User: How can a small helical protein grip a surface of strands and loops, where exposed hydrophobic side chains lie among charged groups and backbone atoms? The target is the putative septation protein SpoVG from Thermoanaerobacter sp., and the binder is a 65-residue minibinder.

Target sequence: MEITDVRVRKLNEEGKMKAVVSVTFDNEFVVHDIKVIEGQNGLFIAMPSRKTPEGEFKDIAHPINSDTRNKLQSAILKEYEKAKEQEAAHKE

Starting binder: SPDARRSMELLAIFAVHMRDVERGLITVEQLRSIYADLMSAMKEPAIAREMRNRYLALMKKLANQ

The predicted pose of the binder on its target:
């Protein structure tokens, strides 16, 4: 399973939630609404979730092993930093 | 309200990571760090209490394994 596209849909400069991204796998399947979050030990990602009628939050897509989680996070954070640099350069 | 919606979003983010601990995808120490980060941004006392209660319940569950 290969990550074939990472698209930063929204950049936020304020708050913990820094970006919303979409990831395409094998040029065949896309997951939307992955969030980039700022923590004191660096950036991390949160998979999309929905609120159940019982008040629980259930992720609608997620990795099932650590290697895939790390690969996904690394690819997203690389594209996030690139998007931030492009946004800063656009001012000029 | 915008503050309530953002606080609920932080709770949702935390809930996803609680599931990741149970799946073995992240460690308890990573979850503790995430908890501190998200709680530091929490602006709604009722939602903060809910997040704390869920966190403590998970820690108790894991301690009994």
């Amino acid at each position: 399973m290969e990550i074939t596209d990472v698209r930063v849909r929204k950049l936020n400069e304020e708050g913990k939630m820094k970006a919303v991204v979409s990831v395409t796998f094998d040029n065949e399947f896309v997951v939307h609404d992955i969030k980039v979050i700022e923590g004191q030990n660096g950036l991390f990602i949160a998979m999309p979730s929905r609120k159940t009628p019982e008040g629980e939050f259930k992720d609608i897509a997620h990795p099932i092993n650590s290697d895939t989680r790390n690969k996904l996070q690394s690819a997203i954070l690389k594209e996030y930093e690139k998007a931030k640099e492009q946004e800063a350069a656009h001012k000029e | 309200s915008p503050d309530a919606r953002r606080s609920m979003e932080l709770l949702a983010i935390f809930a996803v990571h609680m599931r990741d601990v149970e799946r073995g995808l992240i460690t308890v120490e990573q979850l503790r760090s995430i908890y501190a980060d998200l709680m530091s941004a929490m602006k709604e006392p009722a939602i903060a209490r809910e997040m704390r209660n869920r966190y403590l319940a998970l820690m108790k569950k894991l301690a009994n394994q």

Reply: It has to cover the hydrophobic patches without leaving polar groups buried and unpaired. Every structure and outcome here comes from comparing computed interfaces, and none is measured.

User: Does binding survive V16T, in the binder's first helix?

Reply: Yes, and it is predicted to improve. Like valine, threonine rests against the target's Asp59. It keeps the branched shape but swaps a methyl for a hydroxyl, which probably suits a carboxylate neighbor better. This candidate becomes the current lead.

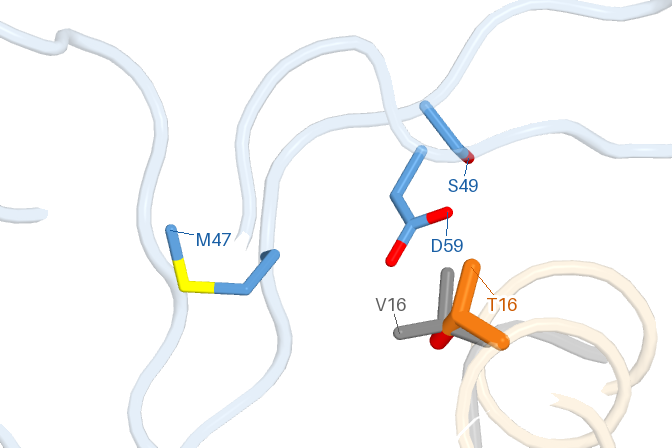
V16T near the target's Met47, Ser49 and Asp59, with the old side chain gray, the new one orange and target residues blue. In every panel, a dashed line is a polar contact in that particular model; only those that persist from model to model count as bonds in the text.

User: Tell me whether E9A, in the same helix, affects binding.

Reply: It doesn't appear to in the prediction. Alanine touches the target's Met17 just as glutamate does, so that contact seems to need neither length nor charge. The current lead keeps Glu9.

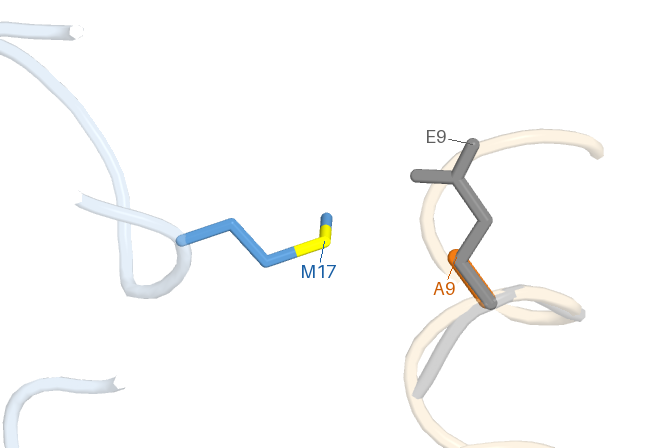
E9A beside the target's Met17.

User: After A12S, also in the first helix, does the binder hold on more or less avidly?

Reply: Less avidly, the prediction suggests, so Ala12 stays. Serine still lies against the target's Phe57 and adds a hydrogen bond to its Ser49. That bond may not repay the cost of taking a hydroxyl out of water and setting it beside an aromatic ring.

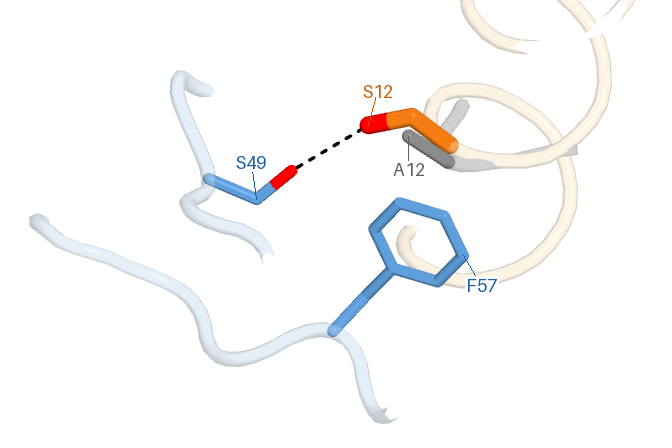
A12S with the target's Ser49 and Phe57.

User: Does binding withstand L11I, R19F, L25M and D37K together?

Reply: No, predicted binding weakens sharply, and the candidate is dropped. In the current lead, Leu11 and Arg19 engage the target's Phe57, the loop residue Leu25 covers its Ile64, Asn65 and Arg69, and Asp37 hydrogen-bonds to its Gln40 backbone. The candidate has no reliable modelled placement, so no single mutation can be blamed.

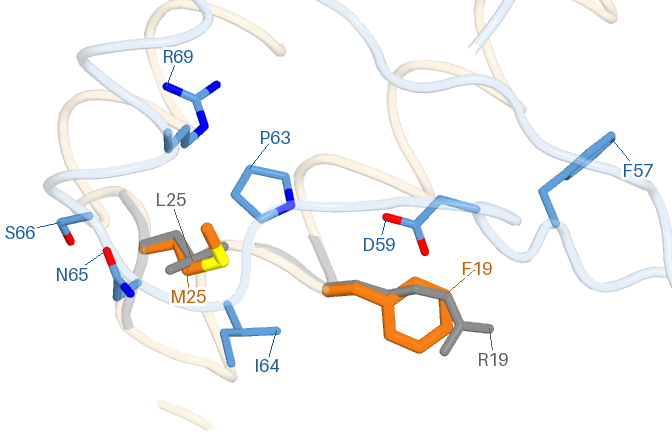
L25M and R19F laid onto the earlier design's pose, near the target's Phe57, Asp59, Ile64, Asn65 and Arg69.

User: Does D37E alone, in the second helix, make a difference?

Reply: It seems to: predicted binding falls steeply, and Asp37 stays. Glutamate keeps the contact with the target's Gly39 and the hydrogen bond to its Gln40 backbone, and even gains a salt bridge to its Lys16. These contacts don't explain the loss, though the longer side chain may fit poorly so near the backbone.

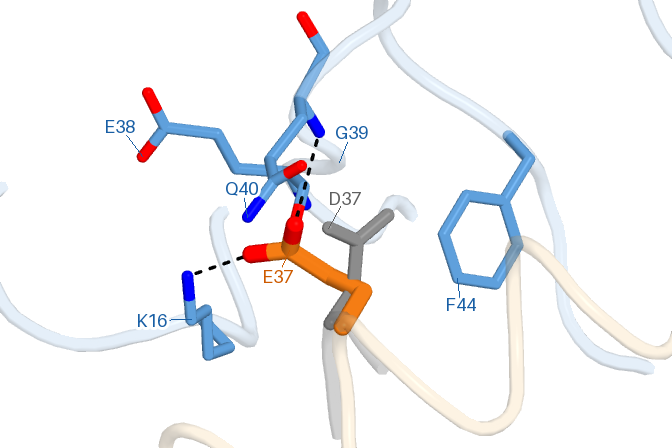
D37E with the target's Lys16, Gly39 and Gln40.

User: Is the grip tighter or looser after L25I, in the loop following the first helix?

Reply: Apparently neither; predicted binding looks unchanged. Both hydrophobic isomers cover the target's Ile64, Asn65 and Arg69, although the binder's Asp20 loses its salt bridge to Arg69. The current lead keeps leucine.

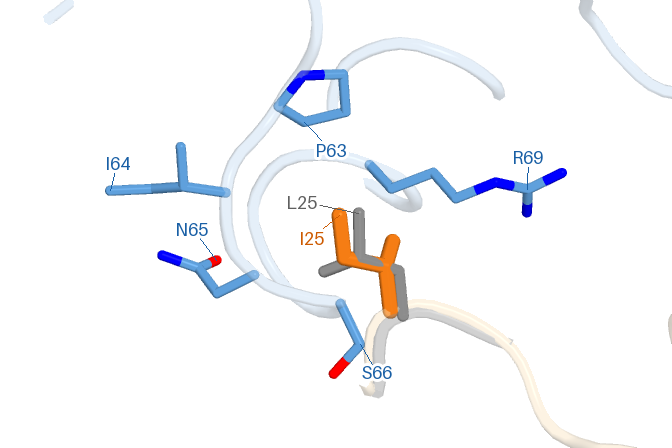
L25I against the target's Ile64, Asn65 and Arg69.

User: Does binding come through R54H, in the third helix, intact?

Reply: No, it is predicted to weaken, so Arg54 stays. Arginine hydrogen-bonds to the target's Gly55 backbone and pairs with its Glu56. Histidine, shorter and mostly uncharged, makes no lasting contact, probably because it cannot span the gap.

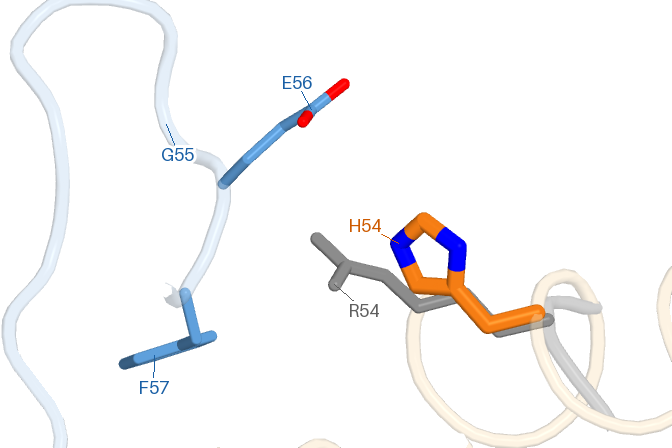
R54H near the target's Gly55, Glu56 and Phe57.

User: Tell me whether I34Y, in the second helix, changes binding.

Reply: It seems to: predicted binding improves. Both residues lie against the target's Phe44, but tyrosine offers a broad aromatic face that plausibly fits that ring better. The binder's Asp37 now touches Phe44 too. This candidate, carrying V16T and I34Y, becomes the current lead.

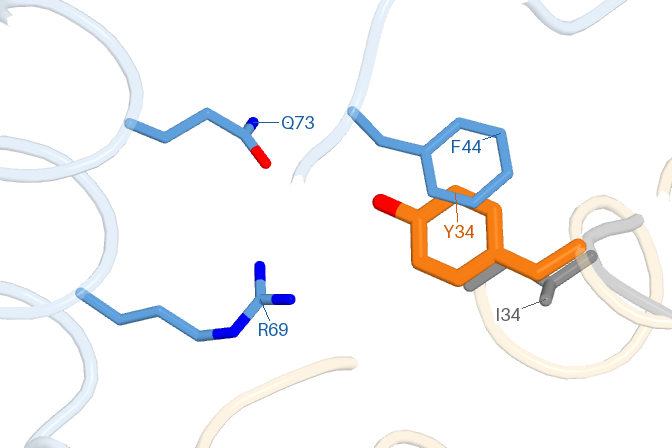
I34Y with the target's Phe44, Arg69 and Gln73.

User: After I13K, R23Y, S33G and L38H, across the first two helices, is binding stronger or weaker?

Reply: Far weaker in the prediction, and none is kept. In the current lead, Ile13 nestles against the target's Met17, Ile37 and Ala46, Arg23 pairs with its Asp59, Ser33 hydrogen-bonds to its Asn41, and Leu38 grazes its Ile37. The candidate finds no dependable binding position. Putting lysine into a hydrophobic patch is a plausible cause, but it isn't isolated.

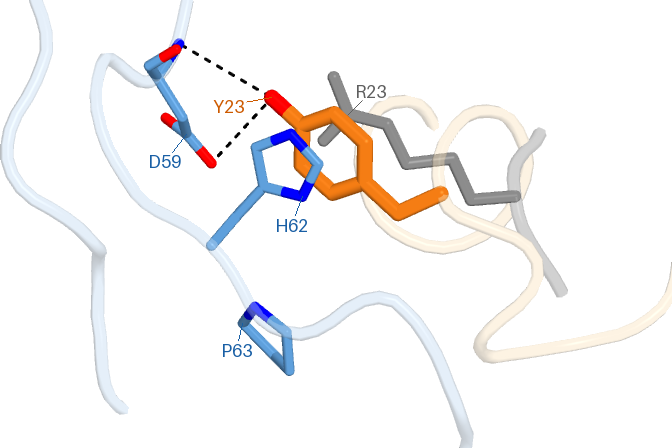
R23Y near the target's Asp59, His62 and Pro63.

User: Does binding survive A12M?

Reply: Yes, it is predicted to stay about the same. Methionine extends past the target's Phe57 to Arg50 and Lys51, while the binder's Arg54 loses its links to Gly55 and Glu56. Gain and loss may cancel, and alanine stays.

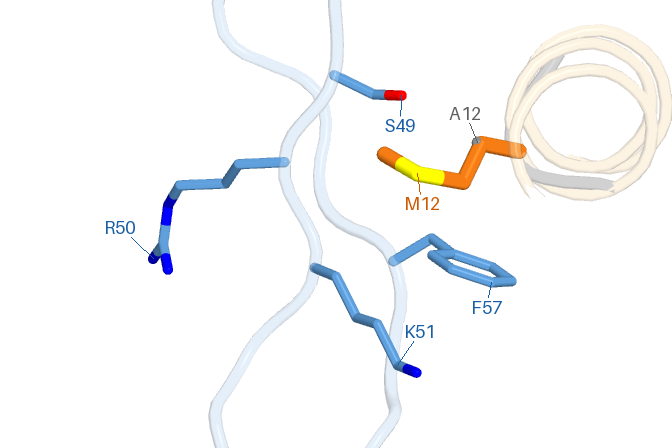
A12M among the target's Arg50, Lys51 and Phe57.

User: Does A12L have any effect?

Reply: None is evident in predicted binding, so the current lead stands. Leucine reaches the same target residues as methionine, and the binder's Arg54 loses the same links. Taken with serine, this suggests position 12 tolerates bulk better than polarity.

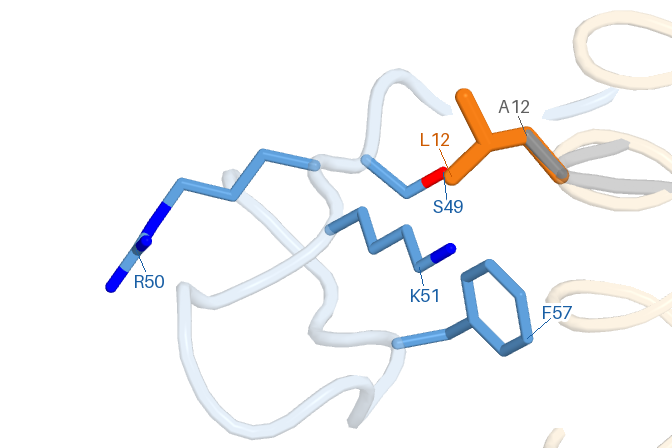
A12L among the target's Arg50, Lys51 and Phe57.

User: After D20G, in the first helix, does the binder bind more or less avidly?

Reply: Much less avidly, by prediction, so Asp20 stays. Aspartate pairs with the target's Arg69, despite sitting near the like charge of its Asp59, whereas glycine makes no stable contact. Since L25I loses that bridge without apparent cost, the empty space or glycine's tendency to loosen helices may also matter.

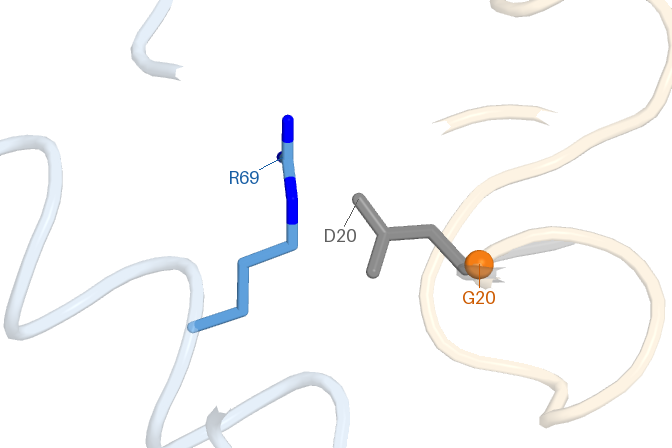
D20G opposite the target's Arg69.

User: Does binding hold up under E9A, A12S, T16S and R23Y, all in the first helix?

Reply: No, predicted binding drops a long way, and the candidate is set aside. Ala9 and Ser12 still touch the target's Met17 and Phe57, respectively. Ser16 hydrogen-bonds to its Met47 backbone and Asp59, which threonine only brushes. Tyr23 keeps the contact with its His62 but gives up arginine's salt bridge to Asp59. A12S is unfavorable alone, but the blame here can't be apportioned.

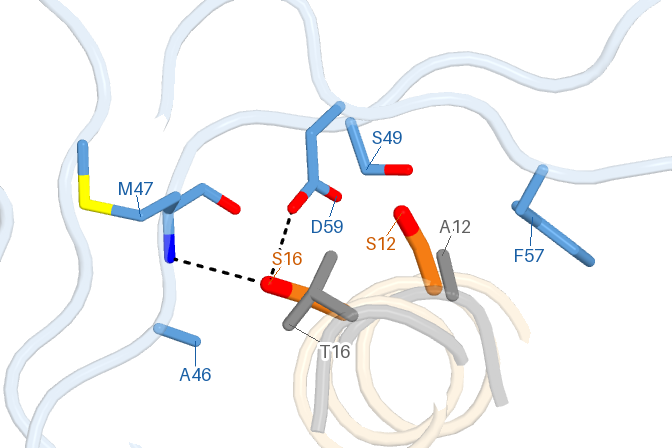
T16S and A12S with the target's Met47, Ser49, Phe57 and Asp59.

User: Tell me whether A4S, S7D, M8E and R23W, along that same helix, affect binding.

Reply: They seem to: predicted binding improves, and this candidate becomes the current lead. Positions 4 and 7 make no sustained target contact before or after. Glu8 trades methionine's contact with the target's Phe57 for a salt bridge to its Lys51. Trp23 gives up the bridge to Asp59 but spreads its large ring over His62 and Ile64. The binder's Glu9 also gains a bridge to the target's Lys35. Charge pairing and wider coverage could both help, but neither is tested alone.

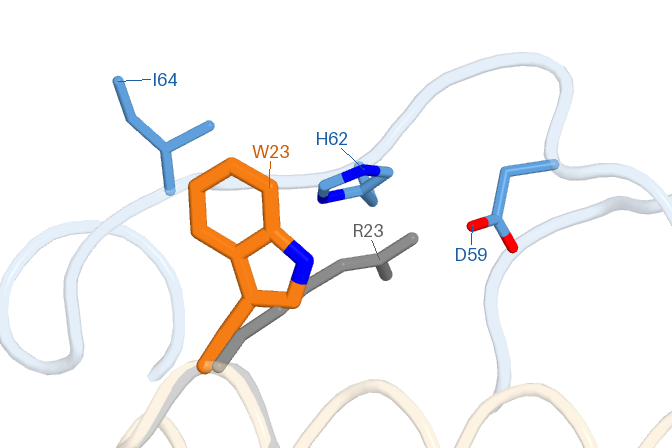
R23W with the target's Asp59, His62 and Ile64.

User: With Y34L, is the hold firmer or weaker?

Reply: Much weaker, the modelling suggests, so Tyr34 stays. Leucine still touches the target's Phe44, while the binder's Glu9 loses its bridge to Lys35. Tyrosine outperforms both isoleucine and leucine here, which suggests that ring shape or size counts beyond simple hydrophobicity.

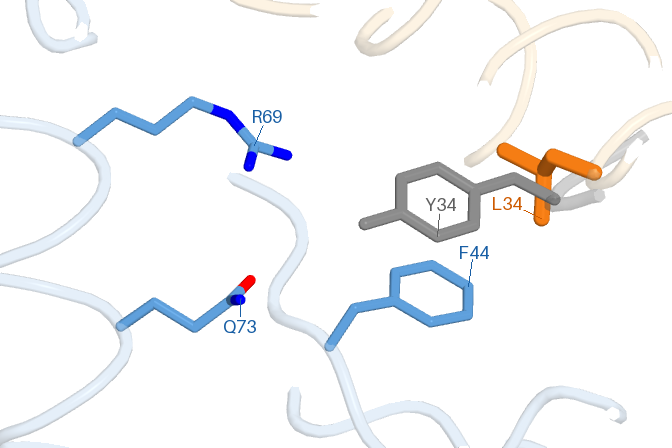
Y34L with the target's Phe44, Arg69 and Gln73.

User: Does binding survive E9F intact?

Reply: No, a large loss is predicted, and Glu9 stays. Phenylalanine lies against the target's Met17, Lys35 and Ile37, but cannot form the salt bridge to Lys35, and it seems to displace the binder's Ile13 from Met17. Alanine is tolerated in an earlier design lacking that bridge, so crowding, lost charge or both could be responsible.

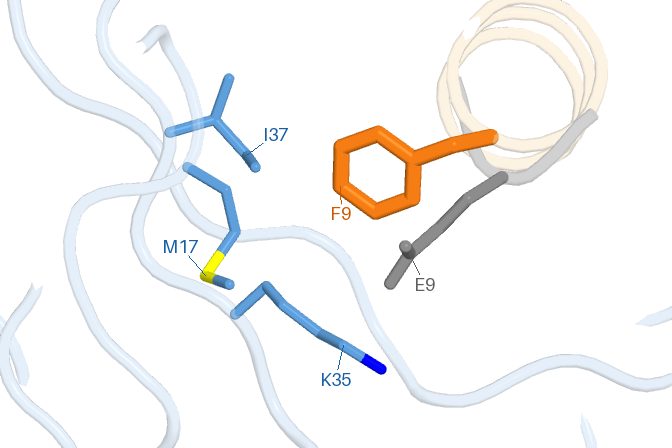
E9F against the target's Met17, Lys35 and Ile37.

User: Which design comes out best overall?

Reply: The one carrying A4S, S7D, M8E, V16T, R23W and I34Y. It has a confidently modelled interface and is predicted to bind far better than the starting design.

Final binder: SPDSRRDEELLAIFATHMRDVEWGLITVEQLRSYYADLMSAMKEPAIAREMRNRYLALMKKLANQ

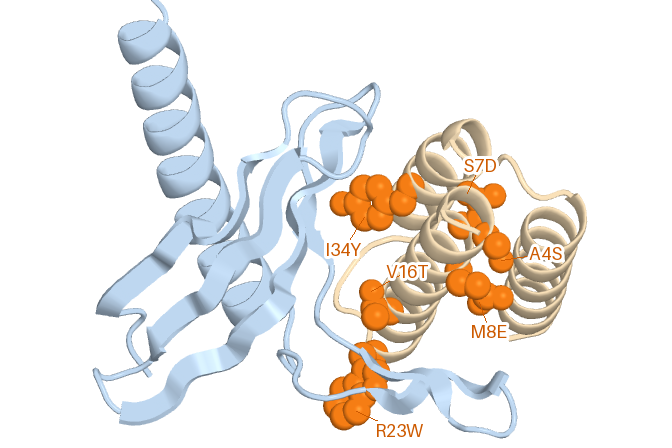
The final complex, with the target pale blue, the binder pale orange and side chains that differ from the start as orange spheres.

User: What does this target want from a binder?

Reply: The predictions favor nonpolar cover for its hydrophobic patches. On the binder, that means tyrosine at 34 against Phe44, a nonpolar residue at 12 against Phe57, and leucine or isoleucine at 25 near Ile64. Leu11 and Ala15 on Phe57, Ile13 on Met17 and Ile37, and Trp23 on His62 and Ile64 fit this pattern, though none is tested alone.

Around those patches, they favor polar binder residues of suitable reach: threonine at 16, aspartate at 20 facing Arg69, aspartate at 37 by the Gln40 backbone, and arginine at 54 near Phe57. Glutamates at 8 and 9 complement the target's Lys51 and Lys35.

They argue against phenylalanine at 9, serine at 12, glycine at 20, leucine at 34, glutamate at 37 and histidine at 54. An added hydrogen bond or salt bridge does not by itself secure better predicted binding.